# A nanobody against a Pseudonocardia PIN domain protein

Our starting design was a 115-residue nanobody, modelled against a PIN domain-containing protein from *Pseudonocardia*.

Target: MITCDTSVIVAAFARWHEDHLLAARALGRVDALVDHVVVESYSVLTRLPPARRVPPSLVAAFIDRHFPAAIPRLGYPASGEVLNSALPAGISGGSVYDLVVALTAARADATLISLDQRATSTYEAAGVRFELLRPAQR

Starting nanobody: QVQLQESGGGLVQAGGSLRLSCAASGSISSKYYMTWYRQAPGKQREWVATMSSSGNTFYASSVEGRFTLSRDNAKNTVYLQMNSLKPEDTAVYYCNLLQGRRRYWGQGTQVTVSS

Predicted starting complex, target first:
């Protein structure tokens, strides 16, 4: 089972993104979506700088078109589970949301595909199987 | 190859219960995912529930709290216990097995919930 993080969804949506074609192809491998990734993708795309900002209705339509009711949705882990993993690993701030994604994917026994090199330390700490679509260095 | 056989469908009154079975045979690994889908007439197929390879379960919001997945590993069989059935649950129910990168489908079993 394969799922993805927000970096893949955003790049697959955004035609101007340098990794757009790579992300769009990778989206075809996705078997399930993490609920947090859906919400975060909407947030990121609707708050871009004005020249690239996406109308909310277009983001919603993209999600509905590419991830219909036939694709499984993976719900949030319990808040206690997230905090019990974050504290020992020294995970804080925005990295907690990367942990939410990783714990959700791990509970599903899924491989998490990503373009986000900065999240890998959190993914390693969570013990999720993950694949970077681009190597960490070129 | 892998073959899937659904059973346990039928006619039931609203508020009633049914248990669906999906029995897998053939070349079954120890690591597989079992998913239930359903399709009502004139509608697109929708996801119902998934059991991960380690036995964790995920449910569509429309069925969560009413439907429960379980598994008998010795029989390679996954069960869907459906409680508090509603007319909206009327559909053909399909099981799907994901093993490696291959998906296998059953033929479906009809569930009909009368008012």
């Amino acid at each position: 089972m394969i799922t993805c993080d927000t970096s893949v969804i955003v790049a697959a949506f955004a035609r101007w993104h340098e990794d757009h074609l790579l992300a769009a192809r990778a989206l075809g491998r996705v078997d399930a979506l993490v609920d947090h990734v859906v919400v975060e993708s909407y947030s990121v795309l609707t708050r871009l700088p004005p020249a690239r900002r996406v109308p909310p209705s277009l983001v919603a339509a993209f999600i509905d078109r590419h991830f219909p009711a036939a694709i499984p949705r993976l719900g949030y882990p319990a808040s206690g589970e997230v905090l019990n993993s974050a504290l020992p690993a020294g995970i804080s701030g925005g990295s907690v949301y990367d942990l939410v994604v990783a714990l959700t994917a791990a509970r599903a026994d899924a491989t998490l595909i990503s373009l986000d090199q900065r999240a890998t330390s959190t993914y390693e700490a969570a013990g999720v199987r993950f694949e970077l679509l681009r190597p960490a260095q070129r | 190859q892998v073959q899937l056989q659904e059973s346990g469908g039928g006619l039931v009154q609203a508020g009633g219960s049914l248990r669906l079975s999906c029995a897998a045979s053939g070349s079954i690994s120890s690591k597989y995912y079992m998913t239930w889908y359903r399709q009502a007439p004139g509608k697109q197929r929708e996801w119902v529930a998934t059991m991960s390879s380690s036995g964790n379960t995920f449910y569509a919001s429309s069925v969560e709290g009413r439907f429960t997945l379980s598994r008998d590993n010795a029989k390679n069989t996954v069960y869907l216990q459906m409680n508090s059935l509603k007319p909206e649950d009327t559909a053909v129910y399909y099981c799907n097995l994901l093993q490696g990168r291959r998906r296998y489908w059953g033929q479906g079993t009809q569930v009909t919930v009368s008012s």

Every structure and binding outcome here was computed, and none was measured. Numbering runs sequentially along each chain, without an antibody scheme.

Let's look at how the nanobody sat. Its CDR2 loop lay along target residues Arg107 to Asp109, with Ser52, Ser53 and Ser54 hydrogen bonding to the aspartate and Phe58 resting against target Leu74, Arg107 and Ala108. From CDR1, Tyr33 reached target Met1 and Asp109. Framework residues Tyr37 and Trp47 met the target loop from Ala69 to Arg73, while Arg103 in CDR3 formed a salt bridge with target Asp31.

Each variant carried one nanobody substitution and was compared with the parent, the best design up to that point.

## CDR1 and CDR2 around target Asp109

We began with Thr57→Trp, and predicted binding was reduced. Thr57 had hydrogen bonded through its backbone to target Arg107, whereas tryptophan only grazed that residue. Binder Ser52 also lost its hold on target Ala108 and Asp109. Although Tyr33 and Tyr37 found new hydrogen bonds, the bulky ring may have unsettled CDR2.

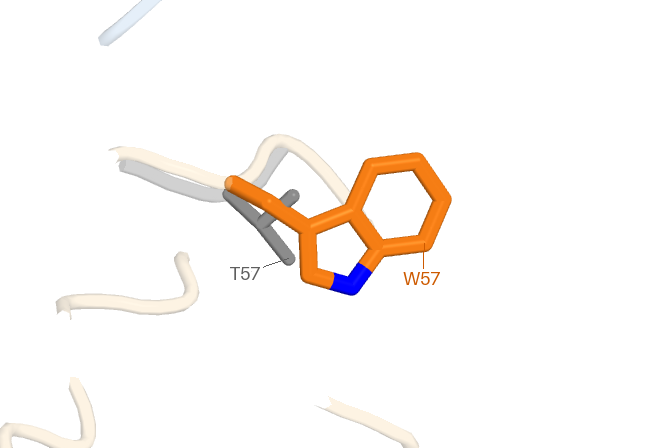
Thr57→Trp, with no target residue near enough to draw; close-ups show the old side chain in gray, the new in orange and target residues in blue. Each close-up shows one of several predicted models, with close polar atoms joined by dashes; the text counts only contacts that most of the models share.

Tyr33→Leu was predicted to destabilize the complex severely. Tyrosine had lain against target Met1 and Asp109 and hydrogen bonded to the aspartate's backbone. Leucine is shorter and has no hydroxyl, and this variant could not be placed reliably on the target.

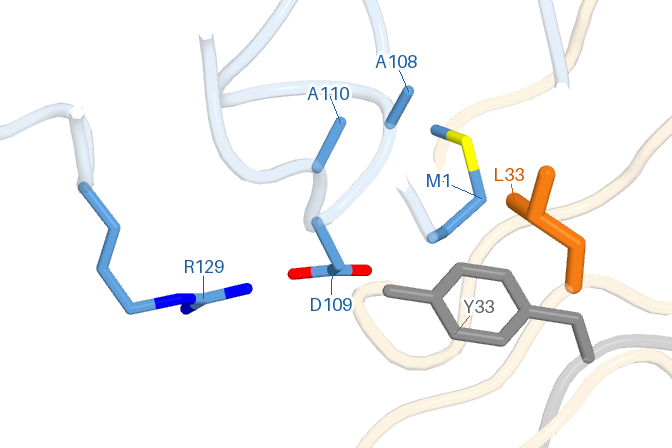
Tyr33→Leu beside target Met1, Ala108, Asp109, Ala110 and Arg129.

With Ser54→His, predicted binding fell sharply. Serine had bonded to target Asp109 through both backbone and side chain; histidine merely leaned on it. Binder Ser52 and Ser53 lost hydrogen bonds to Asp109 too, and Thr57 lost its bond to target Arg107. The ring was probably an awkward fit in this tight turn.

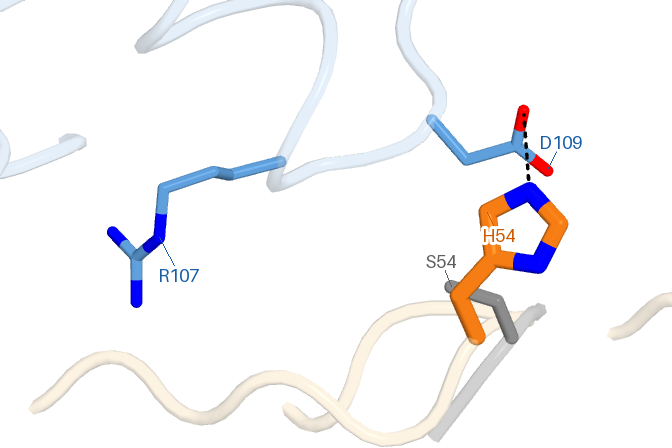
Ser54→His near target Arg107 and Asp109.

Tyr33→Glu also greatly reduced predicted binding, and no dependable arrangement of the complex emerged. Glutamate would remove the aromatic surface facing target Met1 and bring a negative charge near target Asp109, and either could have been costly.

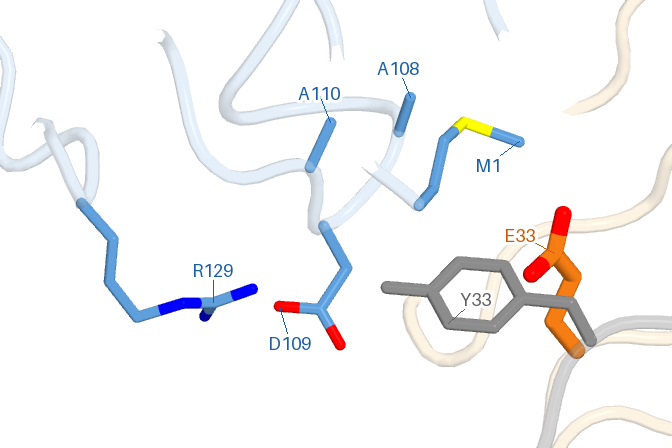
Tyr33→Glu with target Met1, Asp109 and their neighbours.

## CDR3 and the base of CDR2

Over in CDR3, Arg103→His was predicted to be strongly destabilizing. Arginine had supplied the salt bridge to target Asp31, and without it the docking became uncertain. Histidine is shorter and mostly uncharged at neutral pH, so it likely could not stand in.

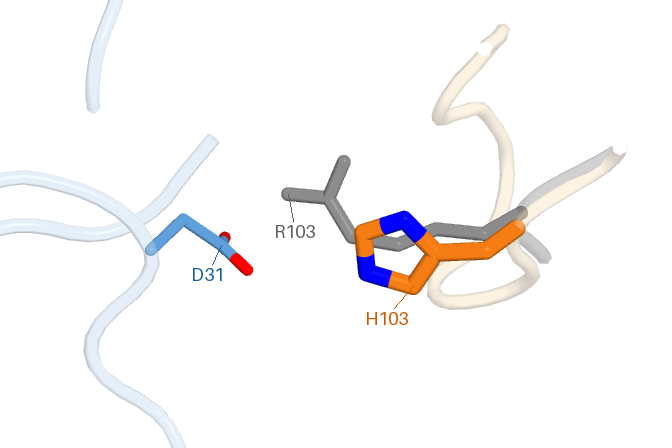
Arg103→His, overlaid on the parent's pose, near target Asp31.

Thr50→Trp left predicted binding essentially unchanged. Threonine had only brushed target Met1 and Pro72, while tryptophan pressed against both and reached Leu74 and Ala108 as well. In the framework, Glu46 met target Ala69 and Tyr37 bonded to the backbone of target Ala70, from which Trp47 withdrew. Notice that more contact brought no clear gain.

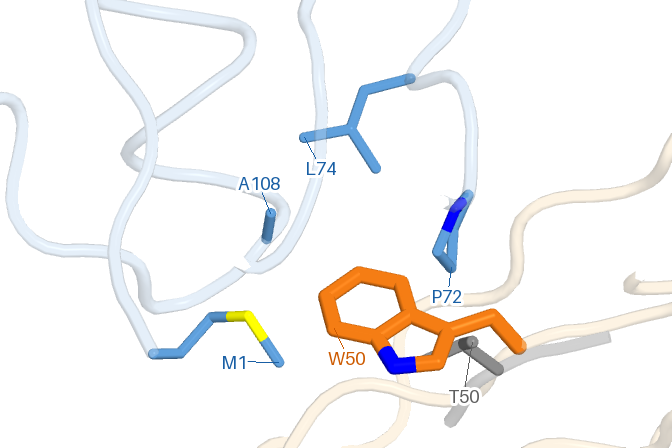
Thr50→Trp among target Met1, Pro72, Leu74 and Ala108.

At the same position, Thr50→Val improved predicted binding, and this variant became the parent. Valine touched target Met1 and Pro72 as lightly as threonine had. Binder Glu46 gained contact with target Ala69 and Trp47 left target Ala70, but both shifts had occurred with tryptophan too, so the contacts did not explain the improvement. Perhaps swapping a hydroxyl for a methyl suited these nonpolar surroundings without adding bulk.

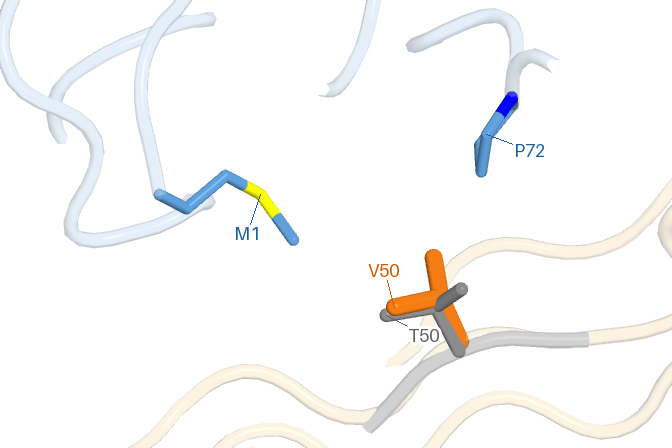
Thr50→Val facing target Met1 and Pro72.

## Along target Arg107 to Asp109

Tyr33→Leu came up again, now alongside Val50, and predicted binding was reduced, though less drastically than before. Leucine kept the contact with target Met1 but gave up tyrosine's packing and hydrogen bond at target Asp109. CDR2 adjusted as well, with Ser52 gaining a bond to target Arg107 and Thr57 losing one. Nonpolar contact alone seemed insufficient here.

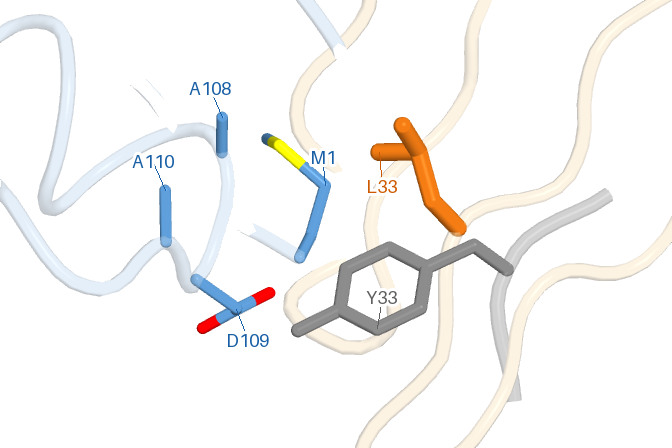
Tyr33→Leu in the Val50 parent, with target Met1, Ala108, Asp109 and Ala110.

For Ser53→Arg, the prediction was a large loss of stability. Serine had engaged target Asp109 with both its backbone and its hydroxyl. You might expect arginine to welcome an aspartate, yet the model found no convincing way to dock this variant. A short hydrogen bond donor probably fitted where a long, charged one could not.

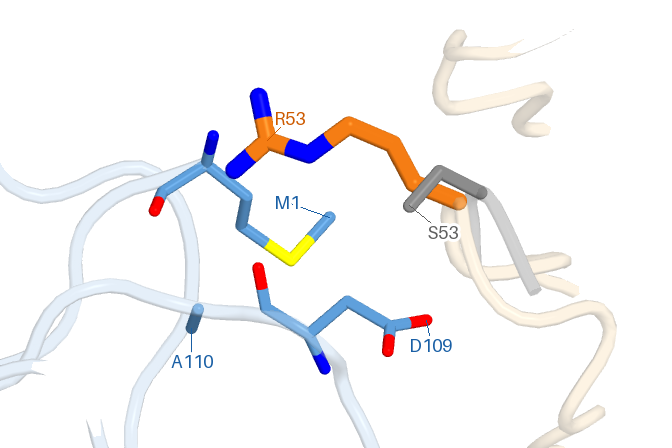
Ser53→Arg, superimposed on the parent's pose, by target Met1, Asp109 and Ala110.

Next door, Ser54→Asn was predicted to stabilize the complex, and it was carried forward with Val50. Asparagine gave up serine's hydrogen bonds to target Asp109, rested against that residue instead, and bonded to the backbone of target Arg107.

Binder Ser52 and Ser53 also lost bonds to Asp109, just as they had with histidine, so those losses alone could not account for histidine's result. The difference may have lain at target Arg107: the compact amide added a link there, while the histidine variant had lost the one from Thr57.

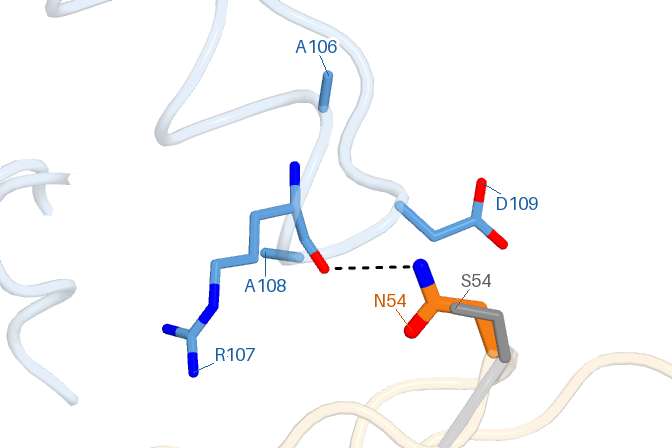
Ser54→Asn alongside target Ala106, Arg107, Ala108 and Asp109.

In this new parent, Tyr33→Ile reduced predicted binding. Like leucine, isoleucine still met target Met1 but could not bond to the backbone of target Asp109. Binder Ser52 gained a bond to target Arg107 as Asn54 lost its own. Farther away, binder Arg101 let go of target Arg29 and Asp31, partners it had acquired since the starting design.

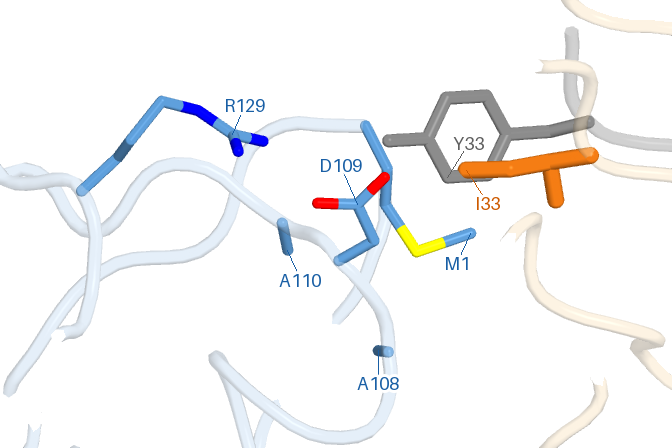
Tyr33→Ile near target Met1, Ala108, Asp109, Ala110 and Arg129.

## The target's Leu74 and Asp31 patches

Phe58→Tyr added only a hydroxyl, and predicted binding dropped steeply. Phenylalanine had nestled against target Leu74, Arg107 and Ala108. Tyrosine stayed against Leu74 and Ala108 and made hydrogen bonds to the backbones of Arg107 and Ala108. Those contacts offered no obvious reason for the drop, although burying a hydroxyl may have cost more than its bonds returned.

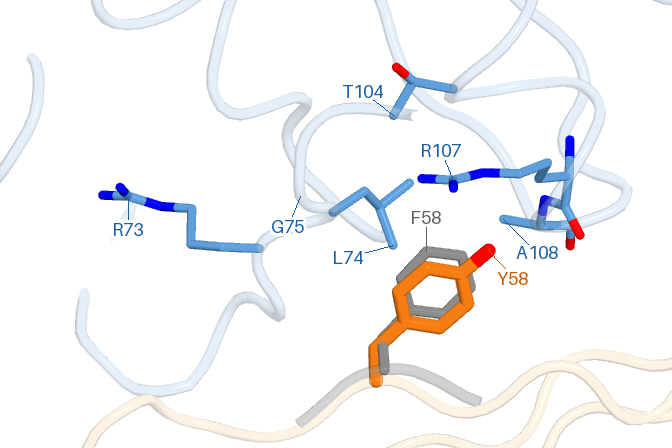
Phe58→Tyr with target Leu74, Arg107, Ala108 and surrounding residues.

The substitution Phe58→Trp was predicted to destabilize the complex, less severely than tyrosine. Tryptophan kept the same target partners as phenylalanine, and binder Lys31 gained a salt bridge to target Asp109. However, binder Ser52 lost contact with target Ala108, and Ser53 lost its bond to Asp109. The larger ring may have nudged CDR2 out of position.

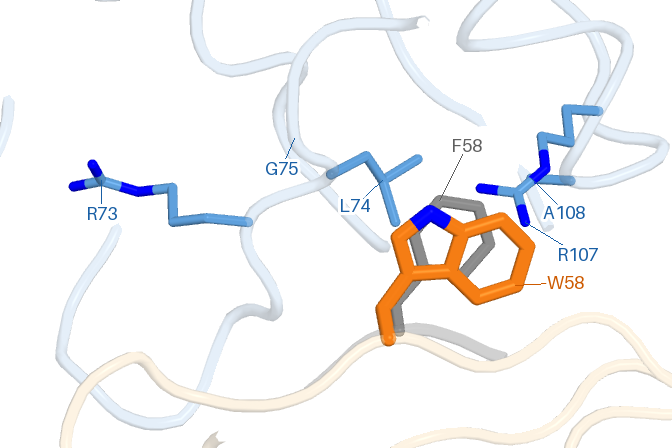
Phe58→Trp beside target Arg73, Leu74, Gly75, Arg107 and Ala108.

Back in CDR3, Arg101→Gly reduced predicted binding by a wide margin. Arginine had touched target Ile2, hydrogen bonded to the backbone of target Arg29 and formed a salt bridge with target Asp31. Glycine held no lasting contact with the target, and its flexibility may also have loosened the loop.

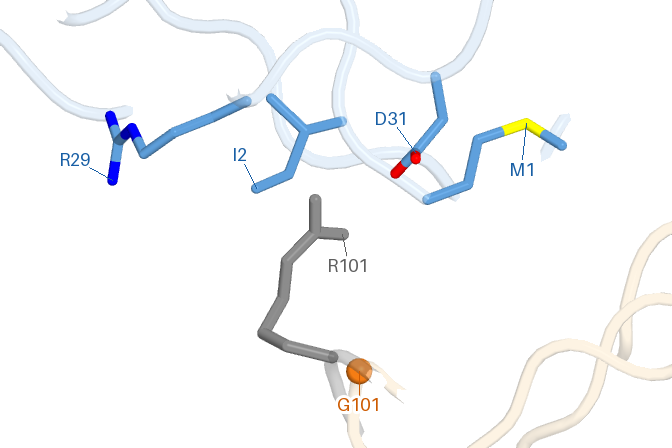
Arg101→Gly opposite target Met1, Ile2, Arg29 and Asp31.

With Phe58→Leu, the predicted complex was much less stable, and its arrangement could not be trusted. Leucine is hydrophobic too, but it presumably could not span target Leu74, Arg107 and Ala108 as the flat phenyl ring had.

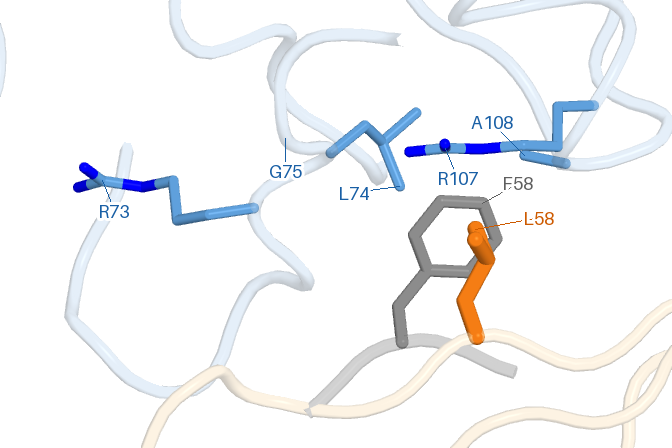
Phe58→Leu near target Leu74, Arg107 and Ala108.

## What this target wants

The best design overall carried Thr50→Val and Ser54→Asn. Its predicted binding was greatly improved over the start, and its interface was modelled with confidence.

Final nanobody: QVQLQESGGGLVQAGGSLRLSCAASGSISSKYYMTWYRQAPGKQREWVAVMSSNGNTFYASSVEGRFTLSRDNAKNTVYLQMNSLKPEDTAVYYCNLLQGRRRYWGQGTQVTVSS

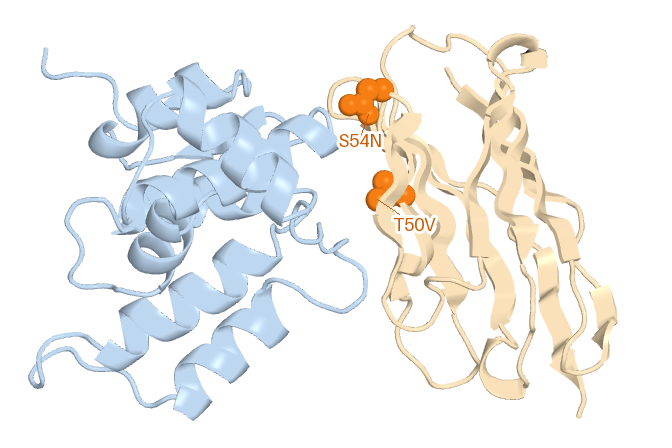
The whole final complex, with the target in pale blue, the nanobody in pale orange and the substituted side chains as orange spheres.

So what should we take away? Around target Arg107 to Asp109, the predictions favored compact polar residues in CDR2: serine at 53, asparagine at 54 and threonine at 57. Larger replacements fared worse at each. Binder position 33 did best as tyrosine, which both covered target Met1 and bonded to the backbone of target Asp109.

The patch at target Leu74 and Ala108 preferred phenylalanine at binder position 58 over a more polar, larger or aliphatic side chain. At binder position 50, small, nonpolar valine was favored, while tryptophan was merely tolerated. Target Asp31 called for long, positive side chains, supplied by Arg101 and Arg103. Framework Tyr37 and Trp47 stayed on the target's Ala69 to Arg73 loop, though neither was varied.

The predictions argue against crowding the CDR2 turn, removing the aromatic rings at 33 and 58, or giving up either of those CDR3 arginines. They also caution against judging a substitution by its added contacts, since both gains here came from modest changes to small residues.